# Mutating an antibody Fv against a Poribacteria DUF503 protein

The target is a DUF503 domain-containing protein from Poribacteria bacterium.

Target sequence: MRIGICTLYLTISDSQSLKEKRQVLKSLKDQIRNKFNVSIAEVEGQNHRRQAKLGIACIDNDTQNANRVLSKVVSFVEQFRLAEMVNYEIEII

Starting Fv, numbered sequentially along each chain: VH: EVQLVESGGGLVQPGGSLRLSCATSGFTFGKYWLSWVRQAPGKGLVWIGEVDRSGSLINYTPSLKDQFTISRDNAKNTLYLQMNSLRAEDTAVYYCTRVVLMIDGAIIFYIDYWGQGTLVTVSS VL: DIQMTQSPSSLSASVGDRVTITCRASQDIGKNLNWYQQKPGKAPKLLIYYTDSLESGVPSRFSGSGSGTDFTFTISSLQPEDIATYYCQQTNFKSSTFGQGTKLEIK

Predicted starting complex, target first:
Amino acid sequence: MRIGICTLYLTISDSQSLKEKRQVLKSLKDQIRNKFNVSIAEVEGQNHRRQAKLGIACIDNDTQNANRVLSKVVSFVEQFRLAEMVNYEIEII
Amino acid sequence: EVQLVESGGGLVQPGGSLRLSCATSGFTFGKYWLSWVRQAPGKGLVWIGEVDRSGSLINYTPSLKDQFTISRDNAKNTLYLQMNSLRAEDTAVYYCTRVVLMIDGAIIFYIDYWGQGTLVTVSS
Amino acid sequence: DIQMTQSPSSLSASVGDRVTITCRASQDIGKNLNWYQQKPGKAPKLLIYYTDSLESGVPSRFSGSGSGTDFTFTISSLQPEDIATYYCQQTNFKSSTFGQGTKLEIK
């Protein structure tokens, strides 16, 4: 059993309020949950106006499969129109 | 009355550069995203890119991002397109557009106003 | 990159006919699809946004439907002033894309 962990570091530059940022992040999280078999949560920056840190986890039998799923999530987030991905980290344990 | 007026088009030689301007009026400029769209004579619409309300987030069609630079000046209510290394295939009418962003359960983008366009001709 | 393919490329119809134009996305775009009308020599004009929402002032004979990858634009009863080229646009990704257009003519 392998656990894939992905950490996303995001900026929501167009956001003009904390409420607006939360709406954008809710949409992003919902879309990720709908497209991928992963668990996702905001882990830091909940009160930061423009920054967010998202944690994503998946379980798979195979390190390559876990990495493939998380890499697809990263690619999806890179194309998300209202956010800039400053950095990401993937770890398989 | 919402107005978007493009200027700066004209004849330019291959390899040249040109800067287009879009003067706007009749709306609160800083509350809207803006974009550039082009159309070669007798051809379809090609999306170039867009800029967010503050000017900090800019998205481009990937094949054009090294050639074109979009910026906005919220103090002057003006959108700009800097075009470099121009070639014959860049000959087109260039449209300035106003983009609506709505976040209401979904993230919705659409162009609600178009300028009349400015013609850029790159001599062959 | 997302490709948007319209069908047909051109179309002739009579006044009063029901006209249907389709737009197919190469990837799932949800409902993030808009329709624009461009009359000869003029800038495009928004008709429908978010698949099926009519822009203010657009006649009710225009409608849209679909989701995912397959979308339909319909004129319920063609009028002479509807002669134009019609474009779909996806807005789901950072790089937006137009379809190649559908030229509509009167028989």
């Amino acid at each position: 059993m392998r656990i894939g962990i992905c950490t996303l570091y995001l900026t929501i530059s167009d956001s003009q309020s904390l409420k607006e940022k939360r709406q954008v992040l809710k949409s992003l999280k919902d879309q990720i949950r709908n497209k991928f078999n992963v668990s996702i949560a905001e882990v830091e920056g909940q009160n930061h106006r423009r920054q967010a840190k998202l944690g994503i986890a998946c379980i798979d039998n195979d390190t390559q499969n876990a990495n493939r799923v998380l890499s697809k999530v990263v690619s999806f987030v890179e194309q998300f129109r209202l956010a800039e991905m400053v950095n990401y980290e993937i770890e398989i344990i | 009355e919402v107005q978007l007026v493009e200027s700066g088009g004209g004849l330019v030689q291959p390899g040249g550069s040109l800067r287009l301007s879009c003067a706007t009026s009749g709306f609160t400029f800083g509350k809207y995203w803006l974009s550039w769209v082009r159309q070669a004579p007798g051809k379809g619409l090609v999306w170039i890119g867009e800029v967010d309300r503050s000017g900090s987030l800019i998205n481009y069609t990937p094949s054009l991002k090294d050639q074109f630079t979009i910026s906005r000046d919220n103090a002057k209510n003006t959108l700009y397109l800097q075009m470099n290394s121009l070639r014959a295939e860049d000959t087109a009418v260039y449209y300035c557009t106003r983009v609506v962003l709505m976040i209401d359960g979904a993230i919705i983008f659409y162009i609600d106003y178009w300028g009349q366009g400015t013609l850029v001709t790159v001599s062959s | 990159d997302i490709q948007m393919t319209q069908s047909p490329s051109s179309l002739s119809a009579s006044v009063g006919d029901r006209v249907t134009i389709t737009c197919r996305a190469s990837q799932d775009i949800g409902k993030n699809l808009n329709w624009y009308q461009q009359k000869p020599g003029k800038a495009p004009k928004l008709l429908i946004y978010y698949t099926d929402s009519l822009e203010s002032g657009v006649p009710s004979r225009f409608s849209g439907s679909g989701s995912g990858t397959d979308f339909t634009f319909t004129i319920s009863s063609l009028q002479p002033e509807d002669i134009a080229t019609y474009y779909c646009q996806q807005t789901n990704f950072k790089s937006s894309t137009f379809g190649q257009g559908t030229k509509l003519e009167i028989k």

All complexes here are computed models, and the binding outcomes are predicted from them rather than measured.

## VL Thr91Val

VL Thr91Val leaves predicted binding about the same, so the starting design remains the running best. The position hydrogen-bonds to target Arg81 through its backbone, which valine does too, suggesting that the threonine hydroxyl is dispensable.

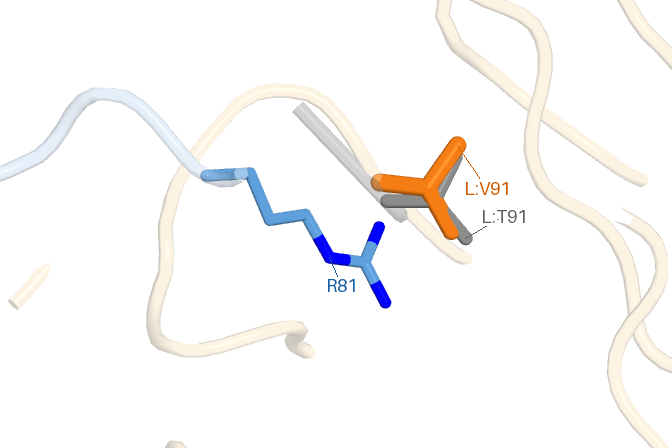
VL Thr91Val beside target Arg81, with the old side chain gray, the new one orange and the target blue. Throughout, dashed lines are the polar contacts of just the one model drawn; a bond that most other predictions lack is treated as absent in the text.

## VH Asn59Glu + VL Lys94Asn

With VH Asn59Glu + VL Lys94Asn, predicted binding is far weaker. VL Lys94 originally hydrogen-bonds to the backbone of target Glu78, Gln79 and Ala83, while VH Asn59 only grazes target Arg81. The mutant cannot be placed reliably on the target. Losing the lysine is a plausible cause, but the glutamate may also contribute.

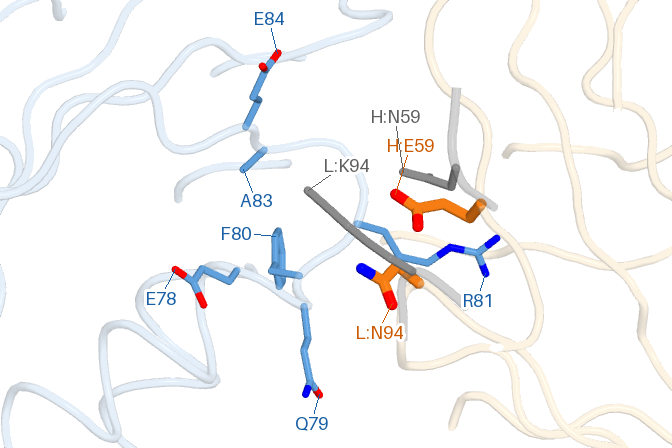
VH Asn59Glu + VL Lys94Asn with target Glu78, Gln79, Phe80, Arg81, Ala83 and Glu84.

## VH Leu57Lys

VH Leu57Lys roughly matches the running best in silico and is not kept. Lysine lies against target Glu84 as leucine does and adds a salt bridge, whose benefit may be offset by the cost of stripping water from the charges.

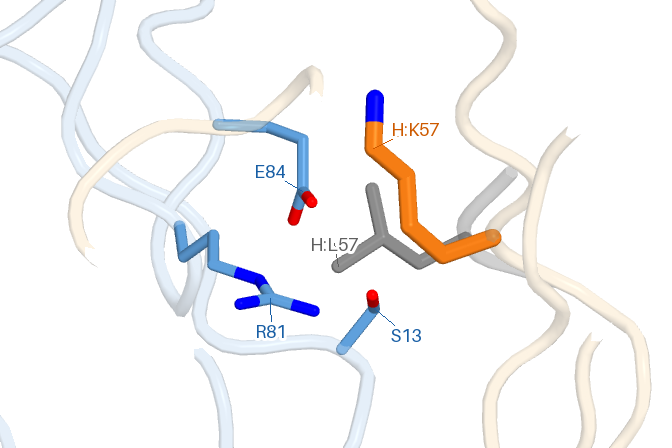
VH Leu57Lys with target Ser13, Arg81 and Glu84.

## VH Gly30Leu

Predicted binding is essentially unchanged by VH Gly30Leu. Both residues merely brush target Gln16, so the added side chain appears to find little to rest on.

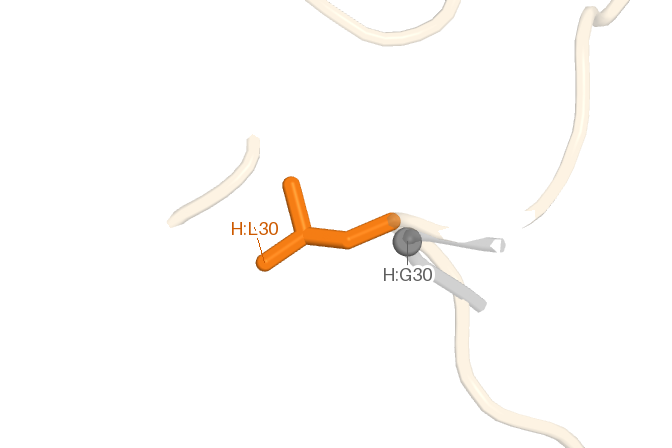
VH Gly30Leu, with no target residue near enough to draw.

## VH Ile103Leu + VL Asn92Phe

VH Ile103Leu + VL Asn92Phe is expected to be a stronger binder and becomes the running best. Where isoleucine touches only target Gln23, leucine also reaches Glu20 and Val24, and its backbone hydrogen-bonds to Gln23. VL Asn92 has no lasting contact, whereas phenylalanine settles against target Gln31 and Phe76. VL Lys94 loses its packing against target Phe80. Both mutations probably bury more nonpolar surface, but this mutant cannot separate their effects.

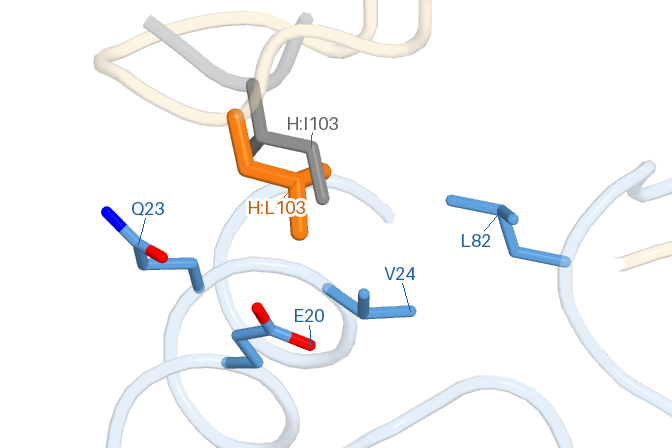
VH Ile103Leu with target Glu20, Gln23, Val24 and Leu82.

## VH Asp52His

VH Asp52His underperforms the running best by a wide margin in silico. Histidine removes a negative charge next to target Asp14, hydrogen-bonds to that residue and touches Ser13. However, neighboring VH Arg53 loses its backbone-mediated hydrogen bonds with target Asp14 and its packing against Gln16. The ring seems to displace a more valuable neighbor.

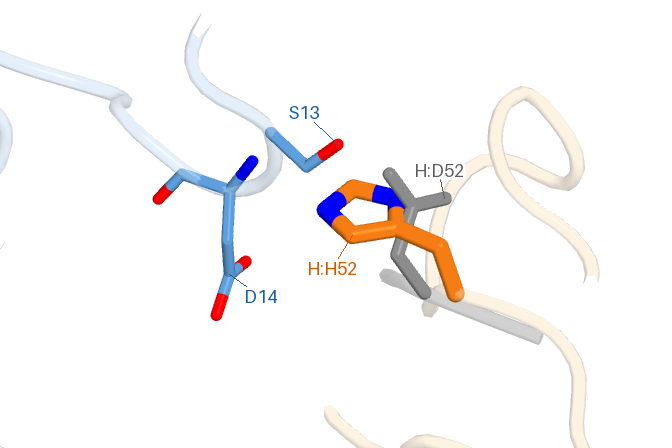
VH Asp52His with target Ser13 and Asp14.

## VH Leu103Asn + VL Thr91Asp

Predicted binding is weaker for VH Leu103Asn + VL Thr91Asp. Asparagine keeps contact with target Gln23 and hydrogen-bonds to Ser27, but gives up Glu20 and Val24. The aspartate adds packing and a salt bridge with target Arg81. These polar gains may fail to repay the lost leucine packing, though either mutation could carry a cost.

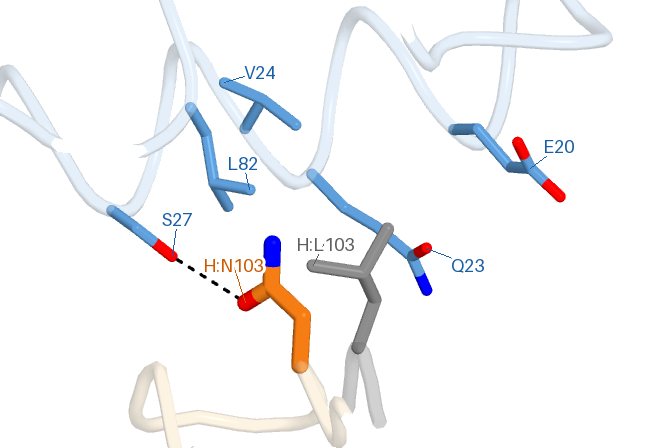
VH Leu103Asn with target Glu20, Gln23, Val24, Ser27 and Leu82.

## VH Leu103Lys

VH Leu103Lys is expected to be a weaker binder. Lysine forms a salt bridge with target Glu20, but loses leucine's packing along the helix and the backbone hydrogen bond to target Gln23. This single mutation suggests that a nonpolar fit matters more here than complementary charge.

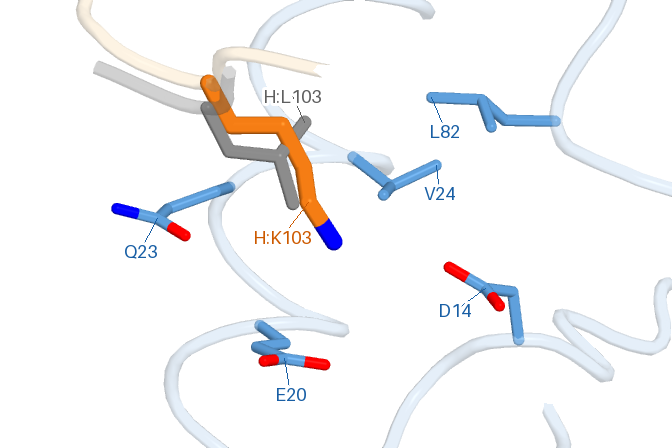
VH Leu103Lys with target Asp14, Glu20, Gln23, Val24 and Leu82.

## VL Phe92Leu

VL Phe92Leu underperforms in silico. Leucine loses target Phe76 and only skims Gln31, Gln79 and Arg81. New contacts nearby, including VL Phe93 against target Phe76, do not compensate. Hydrophobicity alone seems insufficient at VL position 92 without the reach and flat face of the ring.

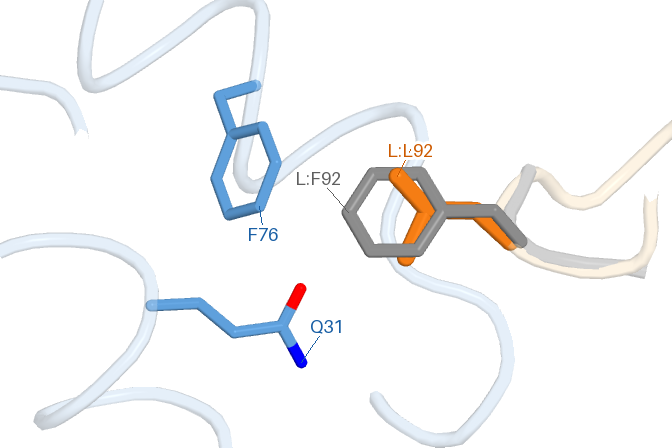
VL Phe92Leu with target Gln31 and Phe76.

## VH Asp52Ala

Predicted binding is stronger with VH Asp52Ala, which joins the running best. Alanine still touches target Asp14 but brings no repelling charge. VH Ser54 gains a backbone hydrogen bond to target Asp14 and VH Ser56 bonds to target Ser13, although VH Trp33 stops packing against Asp14. Set beside histidine, this suggests that removing the charge helps when the replacement is small enough to let the loop sit close.

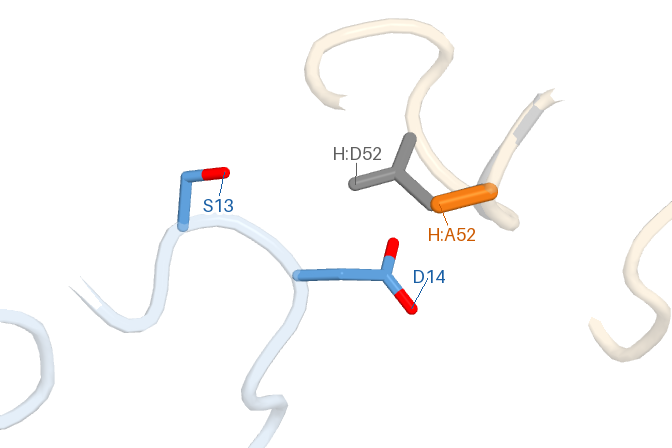
VH Asp52Ala with target Ser13 and Asp14.

## VH Glu50Asp + VH Ile107Tyr

VH Glu50Asp + VH Ile107Tyr is expected to bind about as well as the running best and is not carried forward. The shorter acid retains the salt bridge with target Arg81. Tyrosine stays against target Leu82 but trades packing on Ser27 and Phe80 for a hydrogen bond to Arg81. Elsewhere, contacts grow around target Arg81 and Leu82 and thin at Asp14, Gln16 and Glu20, perhaps cancelling out.

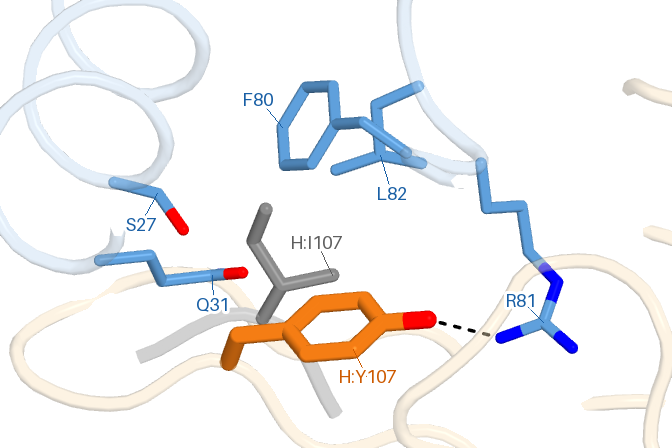
VH Ile107Tyr with target Ser27, Gln31, Phe80, Arg81 and Leu82.

## VL Thr91Asp + VL Ser96Trp

In silico, VL Thr91Asp + VL Ser96Trp underperforms the running best. Tryptophan presses against target Arg81, which serine hardly reaches. The aspartate keeps the backbone hydrogen bond to Arg81, this time without a salt bridge, and VH Arg53 loses a hydrogen bond to target Gln16. The contacts do not clearly explain the result.

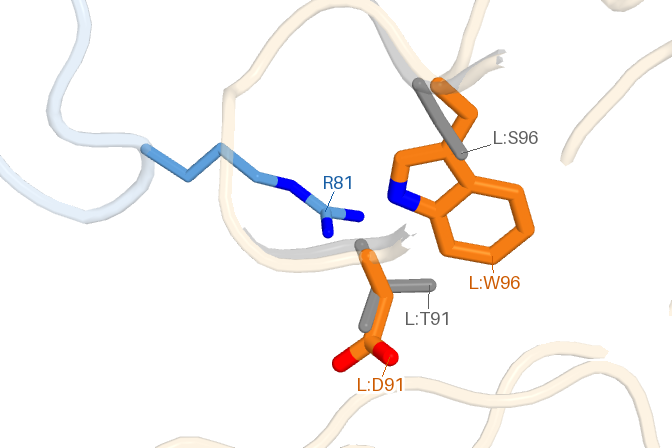
VL Thr91Asp + VL Ser96Trp with target Arg81.

## VL Phe93Tyr + VL Lys94Leu

VL Phe93Tyr + VL Lys94Leu gives weaker predicted binding. Either ring at VL position 93 makes only glancing contact. Leucine preserves the packing and backbone hydrogen bond with target Gln79, but lacks the amine that can bond to the backbone of Glu78. That loss is a likely cause, although the tyrosine is not ruled out.

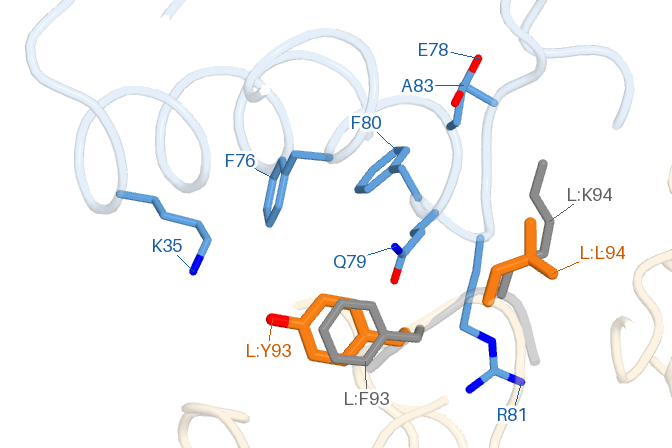
VL Phe93Tyr + VL Lys94Leu with target residues including Lys35, Phe76, Glu78, Gln79 and Arg81.

## VH Glu50Tyr + VH Phe109Trp

VH Glu50Tyr + VH Phe109Trp is expected to be a much weaker binder. Tyrosine forfeits the salt bridge with target Arg81, and tryptophan keeps Arg81 but loses Leu82. VH Ser56 and Leu57 also lose their holds on target Ser13 and Leu82, respectively. The missing acid and the added bulk could both contribute.

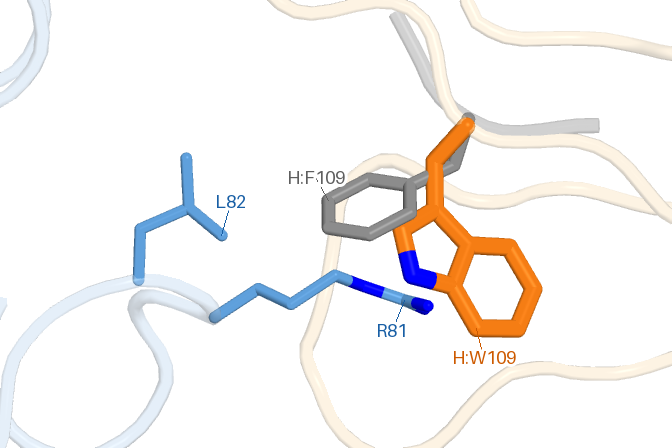
VH Phe109Trp with target Arg81 and Leu82.

## VH Arg53Tyr + VH Asn59Gln

For VH Arg53Tyr + VH Asn59Gln, predicted binding is much weaker. Tyrosine still lies against target Asp14 and Gln16, but cannot replace arginine's salt bridges with Asp14 and Glu20, and it drops hydrogen bonds to Gln16 and the Asp14 backbone. Glutamine gains a hydrogen bond to the backbone of target Arg81. Removing the positive charge from an acidic patch is the likelier cause.

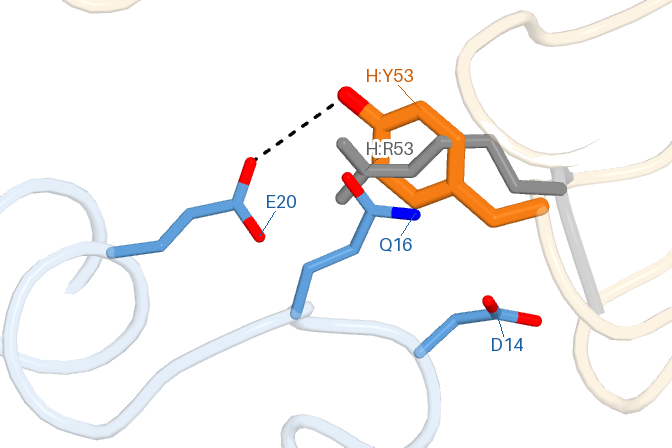
VH Arg53Tyr with target Asp14, Gln16 and Glu20.

## VH Ala52Lys + VH Leu57Lys

The VH Ala52Lys + VH Leu57Lys mutant underperforms in silico. VH Lys52 forms a salt bridge with target Glu84, while VH Lys57 touches Glu84 but loses target Leu82. The hydrogen bonds that VH Ser54 and Ser56 gained with alanine disappear. Since VH Leu57Lys is neutral in the starting design, bulk at position 52 is the main suspect.

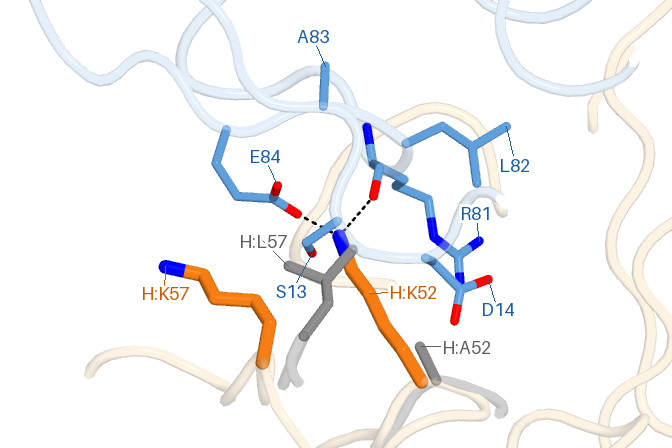
VH Ala52Lys + VH Leu57Lys with target Ser13, Asp14 and Arg81 through Glu84.

## VH Phe109Met + VL Gly30Glu

VH Phe109Met + VL Gly30Glu outperforms the running best in silico, and both mutations are kept. Methionine stays against target Arg81 but loses Leu82. The glutamate only grazes target Gln31, Asn34 and Lys35, yet Lys35 now forms a salt bridge with VL Asp28 and packs against VL Phe92. The benefit may therefore be indirect, and neither mutation can be credited alone.

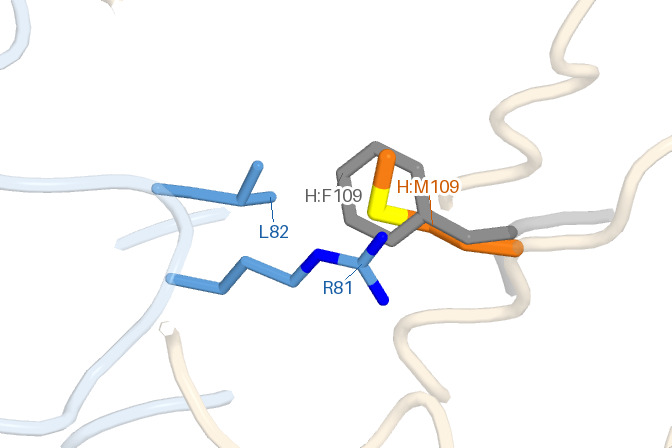
VH Phe109Met with target Arg81 and Leu82.

## VH Asp52Ala + Ile103Leu + Phe109Met with VL Gly30Glu + Asn92Phe

These mutations together give the best design overall. Its interface is modeled with confidence, and it is expected to be a far stronger binder than the start.

Final sequences: VH: EVQLVESGGGLVQPGGSLRLSCATSGFTFGKYWLSWVRQAPGKGLVWIGEVARSGSLINYTPSLKDQFTISRDNAKNTLYLQMNSLRAEDTAVYYCTRVVLMLDGAIIMYIDYWGQGTLVTVSS VL: DIQMTQSPSSLSASVGDRVTITCRASQDIEKNLNWYQQKPGKAPKLLIYYTDSLESGVPSRFSGSGSGTDFTFTISSLQPEDIATYYCQQTFFKSSTFGQGTKLEIK

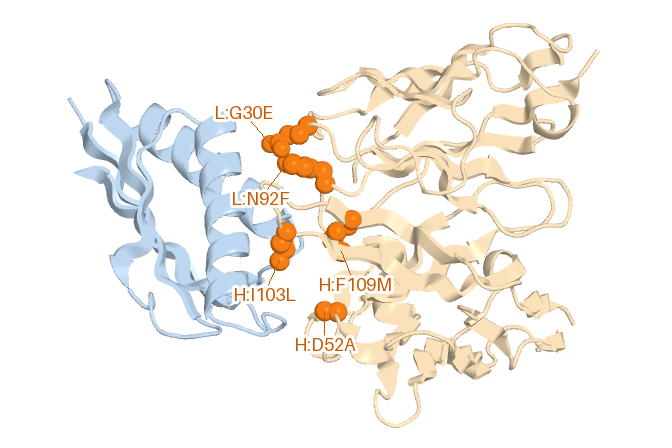
The final complex, with the target pale blue, the binder pale orange and side chains that differ from the start as orange spheres.

## What the predictions favor

At target Asp14 and Glu20, the predictions favor VH Arg53 beside a small, uncharged residue at VH 52. Along the helical surface, they favor leucine at VH 103 against target Glu20, Gln23 and Val24, and an aromatic ring at VL 92 against target Gln31, Lys35 and Phe76.

Around target Arg81, the evidence comes mostly from paired mutations. It points to an acid at VH 50, lysine at VL 94 for the target backbone at Glu78, and a nonpolar residue such as methionine at VH 109.

The models argue against bulk or negative charge at VH 52 and, less certainly, against aspartate at VL 91 or tryptophan at VH 109. They also discourage trading existing packing or backbone hydrogen bonds for a new salt bridge.